Side-chain replacements in a minibinder against an AraC-type protein

The target is an AraC-type arabinose-binding/dimerisation domain-containing protein from Bacillota.

Target sequence: MVEQIFKLTGGNDKVVEKVILDENLHYMHVIINQSDGFPEHFTNAVVYMTVVRGIVSLKLSDQDYYAYPAGTVLKIPINTKMVLNNFNPETLELILIKAPPPAELPE

Starting binder sequence: SEKEKLLKLFEEILKEVEEKAEDKEFILKVLKIFSDALSKYAQEMSEKEFNEVSKALGKLLHAASKIGKDKKAPKKFVKIAKELIKLLEKVLKR

The two are predicted to dock like this:
């Protein structure tokens, strides 16, 4: 078959997985529960984020928190200060794509 | 209609929110109602309306996460919930 097949981990347990890492993009899948998140960091690429289920709380640059429900797609510039949390009791599931991928290769 | 049902849910929230701002089941119900409303009607919102609603919901979720930990969080939750209802009502009634 010509296609490559990747399967996302299901369920509600915490997941941070790198699904595709190629020359075109990095495709990431995240599942996090209430009170979980990623601390302050700067994006190392343009990030295309899809909220698959739940609500993401994002603090970008010098903004306050904004909340985005499932069905939202965000394009976040490179070098953006970012804090990401799940303040909602429902499970948060995200797809994050970095395209073009960060130049960090190989370690 | 679905919009009329949602407007009635907002009226019920307004009646109870000051009394129930520390009731976790009530808080979860309110958050679900607002997040579903944003998701369902996002395509009917202008960019400005969506940004205002997303910001208000972001503040609401943050305040909710502090209930039981910060004595000021319940009052913030009530204030922001009322603000969010006003924002959503403008979208639903036009």

Every structure and binding outcome here is a computed prediction, not a measurement.

1. Binder Ser54 lies against target Tyr68 and shares a backbone-to-backbone hydrogen bond with target Ala67. True or false: Ser54→Met strengthens predicted binding? False; it gets much weaker, so the start remains the working design. Methionine keeps both interactions, but binder Phe50 loses contact with target Tyr68, suggesting that the longer side chain crowds its neighbours.

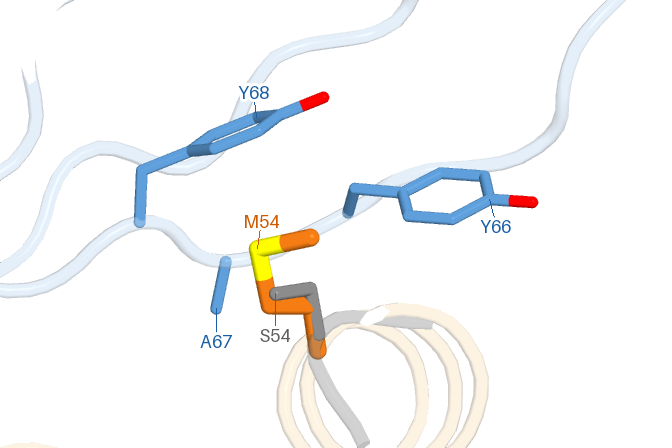
Ser54→Met beside target Tyr66, Ala67 and Tyr68, with the old side chain gray, the new one orange and target residues blue. Each close-up shows one of several predicted models, with close polar atoms joined by dashes; the description keeps to bonds found in a majority of the models.

2. Binder Ser65 touches target Phe87. Does Ser65→Tyr raise predicted binding? It doesn't; binding is flat, and serine stays. Tyrosine reaches target Ser35 as well as Phe87, but the added contact apparently brings little.

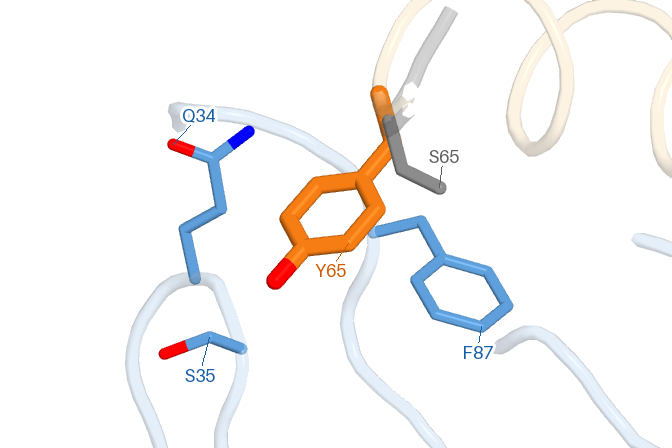
Ser65→Tyr with target Gln34, Ser35 and Phe87.

3. Binder Ser35 rests on target Ile55, and binder Phe50 on target Tyr68. Is Ser35→Trp + Phe50→Ser expected to enhance or reduce affinity? It is expected to reduce it sharply, and both are dropped. No reliable bound arrangement emerges. Tryptophan may be too bulky, or the lost aromatic ring may matter; the pair cannot tell us which.

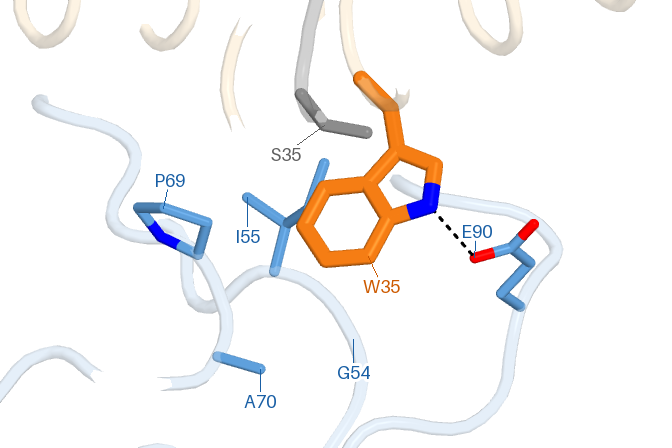
Ser35→Trp near target Ile55, Pro69, Ala70 and Glu90.

4. Binder Ser54 meets target Ala67 and Tyr68, while binder Gly58 only grazes target Tyr65, Tyr66 and Ala67. Would Ser54→Ile + Gly58→Lys strengthen the grip? No, the predicted grip weakens greatly, and neither is kept. The binder cannot be placed with confidence. Small residues probably let its third helix lie close to the target strand, and either enlargement could prevent that.

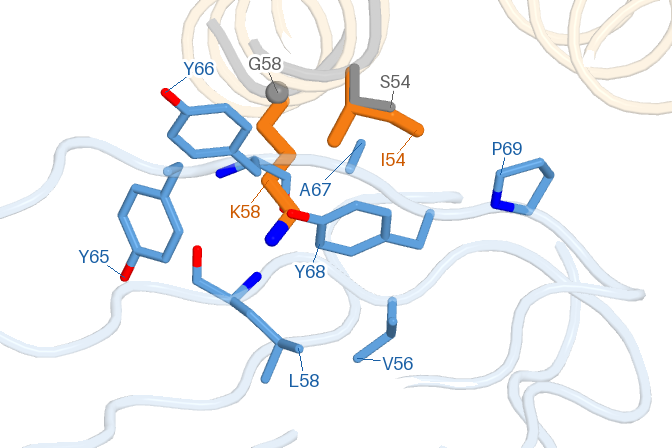
Ser54→Ile + Gly58→Lys laid onto the working design's pose, near target Tyr65 through Pro69.

5. Binder Leu61 nestles among target Ile55, Phe87 and Asn88. Tighter or looser binding after Leu61→Phe? Looser, in the prediction, so leucine stays. The ring trades target Ile55 for Ala67, and binder Lys32 gains a salt bridge to target Glu90. Leucine's branched shape seems to fit this patch better, and the new charge pair does not make up the difference.

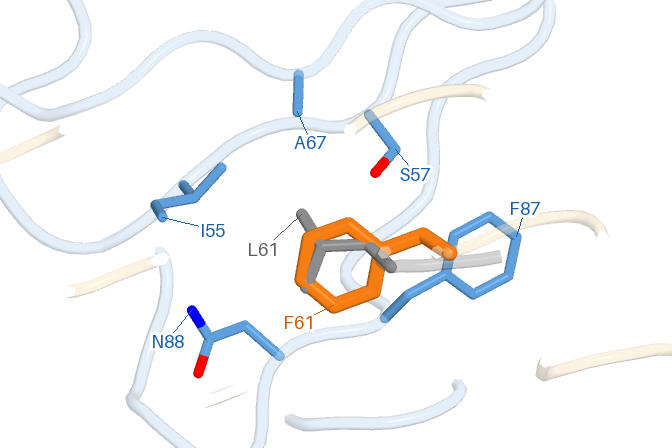
Leu61→Phe among target Ile55, Ala67, Phe87 and Asn88.

6. Binder Leu38 covers target Pro69, and binder Ser54 sits by target Ala67 and Tyr68. Does Leu38→Glu + Ser54→Glu weaken or strengthen the grip? It weakens the modelled grip severely, and the variant is set aside. The complex is too uncertain to read contacts from, but burying carboxylates without positive partners would plausibly be costly at either site.

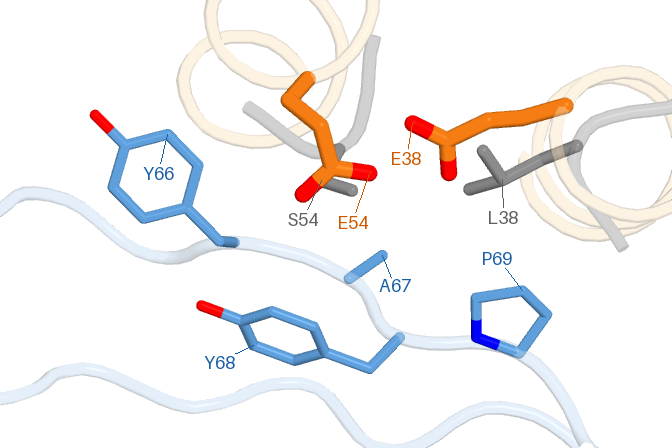
Leu38→Glu + Ser54→Glu with target Tyr66 through Pro69.

7. Binder Ser39 scarcely reaches target Pro69 and Ala70. True or false: Ser39→Gln strengthens binding? True, predicted binding improves, and Gln39 joins the working design. Glutamine lies against target Ala70 and hydrogen-bonds to its backbone. Its extra length probably bridges a gap that serine cannot.

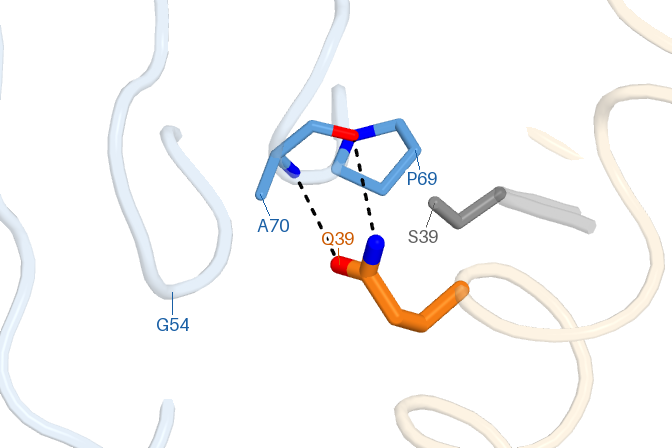
Ser39→Gln beside target Gly54, Pro69 and Ala70.

8. Binder Leu38 contacts target Pro69. Does Leu38→Phe raise predicted binding? It does, and Phe38 is carried forward. The partner is still target Pro69, so the gain may come from a better fit: aromatic faces often stack well against proline rings.

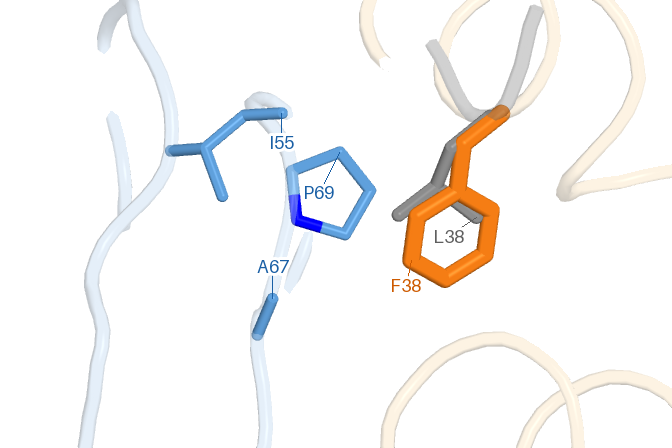
Leu38→Phe with target Ile55, Ala67 and Pro69.

9. Binder Lys55 leans on target Tyr66, while binder Lys82 has no lasting contact with the target. Is Lys55→Gly + Lys82→Arg expected to enhance or reduce affinity? Neither is expected, and both lysines stay. Gly55 only brushes target Tyr65 and Tyr66, Arg82 finds no steady partner, and binder Gln39 loses its hydrogen bond to target Ala70. The packing of Lys55 appears to be dispensable.

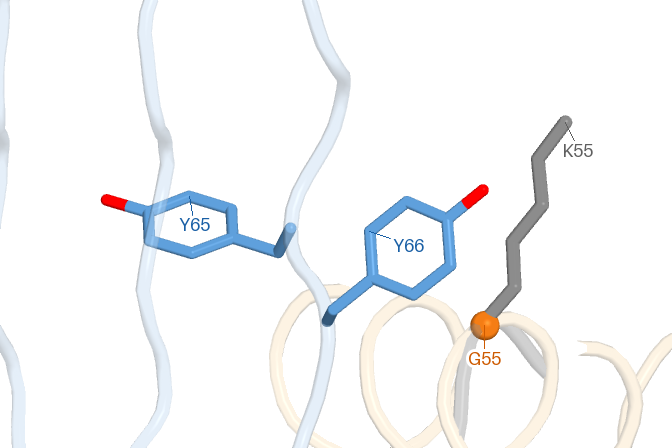
Lys55→Gly next to target Tyr65 and Tyr66.

10. In the working design, Ser54 hydrogen-bonds to the backbone of target Ala67 through both its own backbone and its hydroxyl, and binder Lys55 touches target Tyr66. Would Ser54→Ile + Lys55→Ile strengthen the grip? No, the predicted grip is far weaker, and neither is adopted. The isoleucines meet target Tyr68 and Tyr66, respectively, but the hydroxyl's bond is gone. Binder Ser35 and Gln39 also lose hydrogen bonds to target Asn88 and Ala70, and binder Phe50 leaves target Tyr68. Given the methionine result, bulk at position 54 is the likelier cause, though this variant does not isolate it.

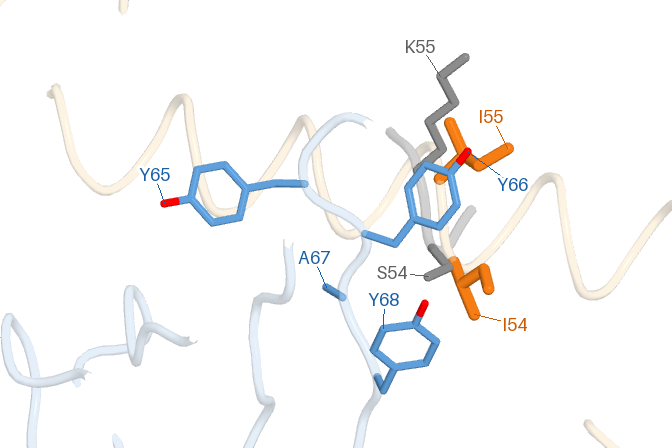
Ser54→Ile + Lys55→Ile along target Tyr65 through Tyr68.

11. Binder Lys55 still rests on target Tyr66. Tighter or looser after Lys55→Arg? Neither, really, in the prediction, so lysine remains. Arginine keeps that contact and adds a salt bridge to target Asp64. The attraction may do little more than repay the cost of taking both charges away from water.

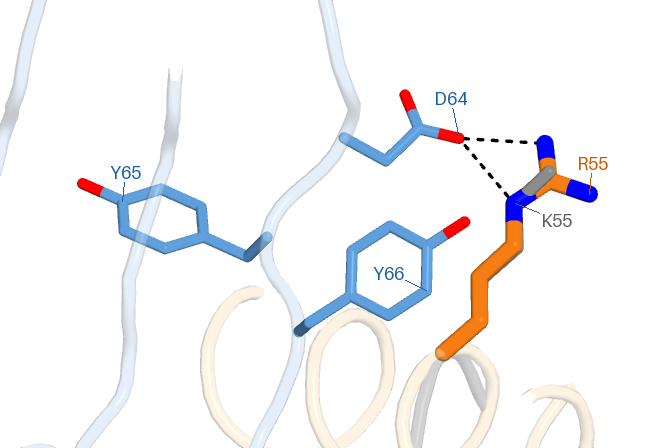
Lys55→Arg with target Asp64, Tyr65 and Tyr66.

12. Binder Leu57 touches target Ala67, and binder His62 spans target Tyr65 and Phe87. Does Leu57→Ile + His62→Val weaken or strengthen the grip? It weakens the computed grip, and the pair is dropped. Ile57 keeps its partner, but Val62 reaches only target Phe87. The hydrogen bonds from binder Ser35 and Gln39 disappear, as does the contact between binder Phe50 and target Pro69. Valine's shorter reach could be responsible, as could placing two beta-branched residues, which are poorer helix formers, in one helix.

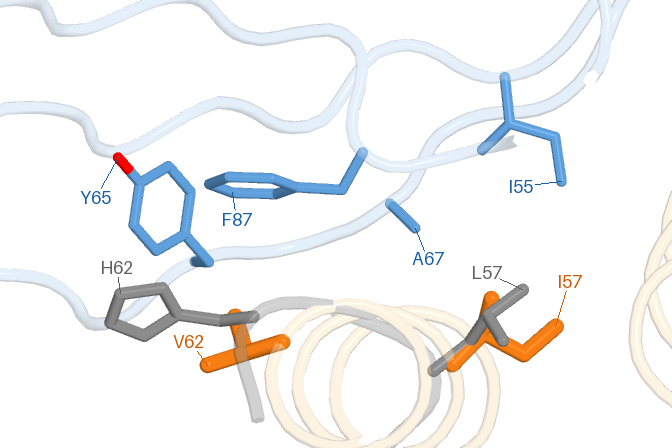
Leu57→Ile + His62→Val near target Ile55, Tyr65, Ala67 and Phe87.

13. Binder Lys32 has no steady partner on the target, and binder Lys55 lies against target Tyr66. True or false: Lys32→Arg + Lys55→His strengthens binding? True, modelled binding improves, and both enter the working design. Arg32 settles against target Pro89, while His55 keeps target Tyr66 and both touches and hydrogen-bonds to target Asp64. Either set of new loop contacts could explain the gain, so neither replacement takes the credit alone.

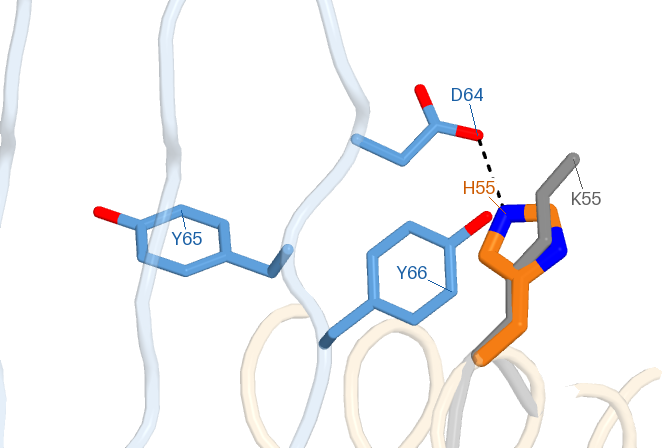
Lys55→His beside target Asp64, Tyr65 and Tyr66.

14. Binder Gln39 now contacts target Pro69 and Ala70 and hydrogen-bonds to the latter's backbone. Does Gln39→Ser raise predicted binding? It doesn't; binding is flat, and glutamine stays. Serine merely skims target Ile55 and Pro69. The contacts do not explain why undoing an earlier gain costs so little; perhaps the replacements adopted since then make glutamine less important.

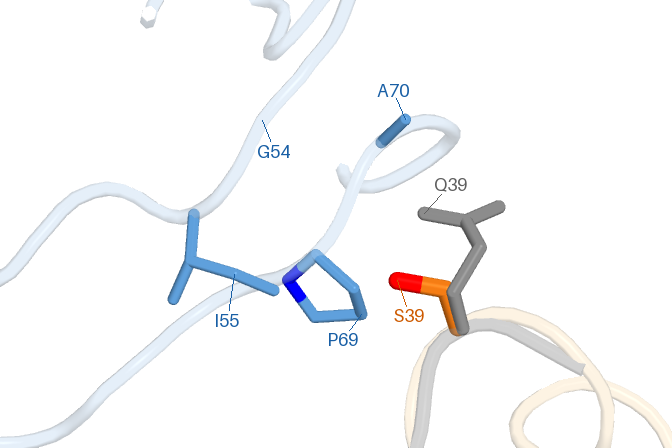
Gln39→Ser with target Gly54, Ile55, Pro69 and Ala70.

15. Binder Arg32 touches target Pro89, and binder Ser54 hydrogen-bonds to the backbone of target Ala67. Is Arg32→Trp + Ser54→Tyr expected to enhance or reduce affinity? A large reduction is expected, and neither is retained. The prediction settles on no trustworthy complex. Tryptophan's share is unknown, but the result fits the idea that position 54 has little room to spare.

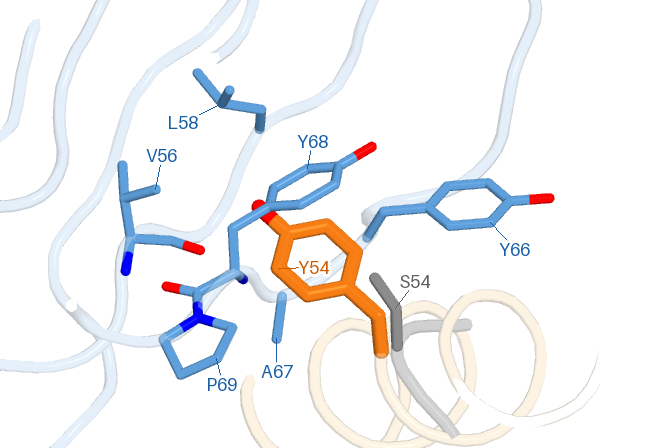
Ser54→Tyr laid onto the working design's pose, near target Val56, Leu58 and Tyr66 through Pro69.

16. Binder Asn51 makes only glancing contact with target Tyr66. Would Asn51→Val strengthen the grip? No, predicted binding stays roughly where it was, and asparagine remains. Valine's contact is just as faint, which suggests that this position is too peripheral for a small hydrophobic group to help.

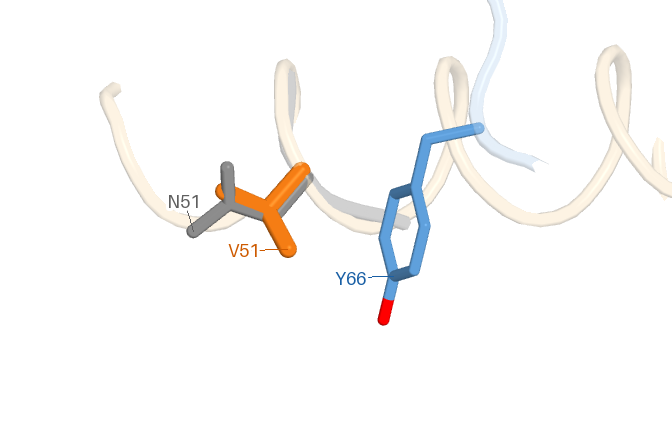
Asn51→Val beside target Tyr66.

The best design overall is variant 13, which carries Lys32→Arg + Leu38→Phe + Ser39→Gln + Lys55→His and is predicted to bind far better than the start.

Its sequence: SEKEKLLKLFEEILKEVEEKAEDKEFILKVLRIFSDAFQKYAQEMSEKEFNEVSHALGKLLHAASKIGKDKKAPKKFVKIAKELIKLLEKVLKR

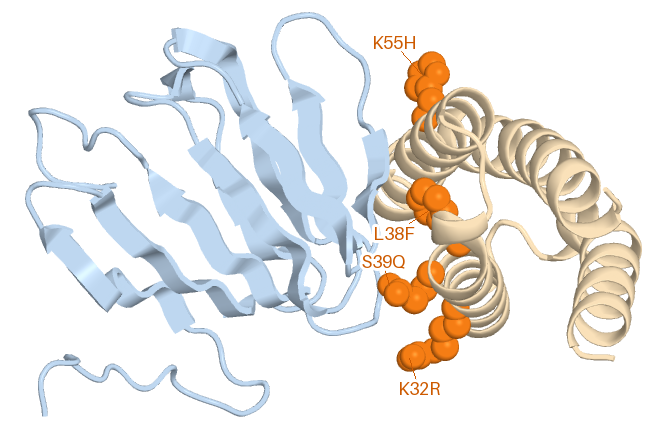
The whole final complex, with the target pale blue, the binder pale orange and the side chains that differ from the start as orange spheres.

What, then, does this target want from a binder? The predictions favor two helices covering the target's Asp64 to Ala70 stretch, its Ile55 and its Phe87 to Pro89 loop. On the binder's third helix, they favor a small serine at 54, bonded to the backbone of target Ala67, and leucine over phenylalanine at 61. Binder Phe50, Leu57, Gly58 and His62 seem worth keeping, as does Ser35 on the second helix, though each is replaced only as part of a pair.

On the second helix, the predictions favor an aromatic ring at 38 against target Pro69. Glutamine at 39 reaches the backbone of target Ala70, with a benefit that depends on the surrounding sequence. Binder Arg32 and His55 are favored together, reaching target Pro89 and Asp64.

Above all, the predictions argue against enlarging binder position 54, since every variant that does so fares far worse. They also give little reason to add a contact for its own sake: neither the wider reach of binder Tyr65 nor the salt bridge from binder Arg55 improves computed binding.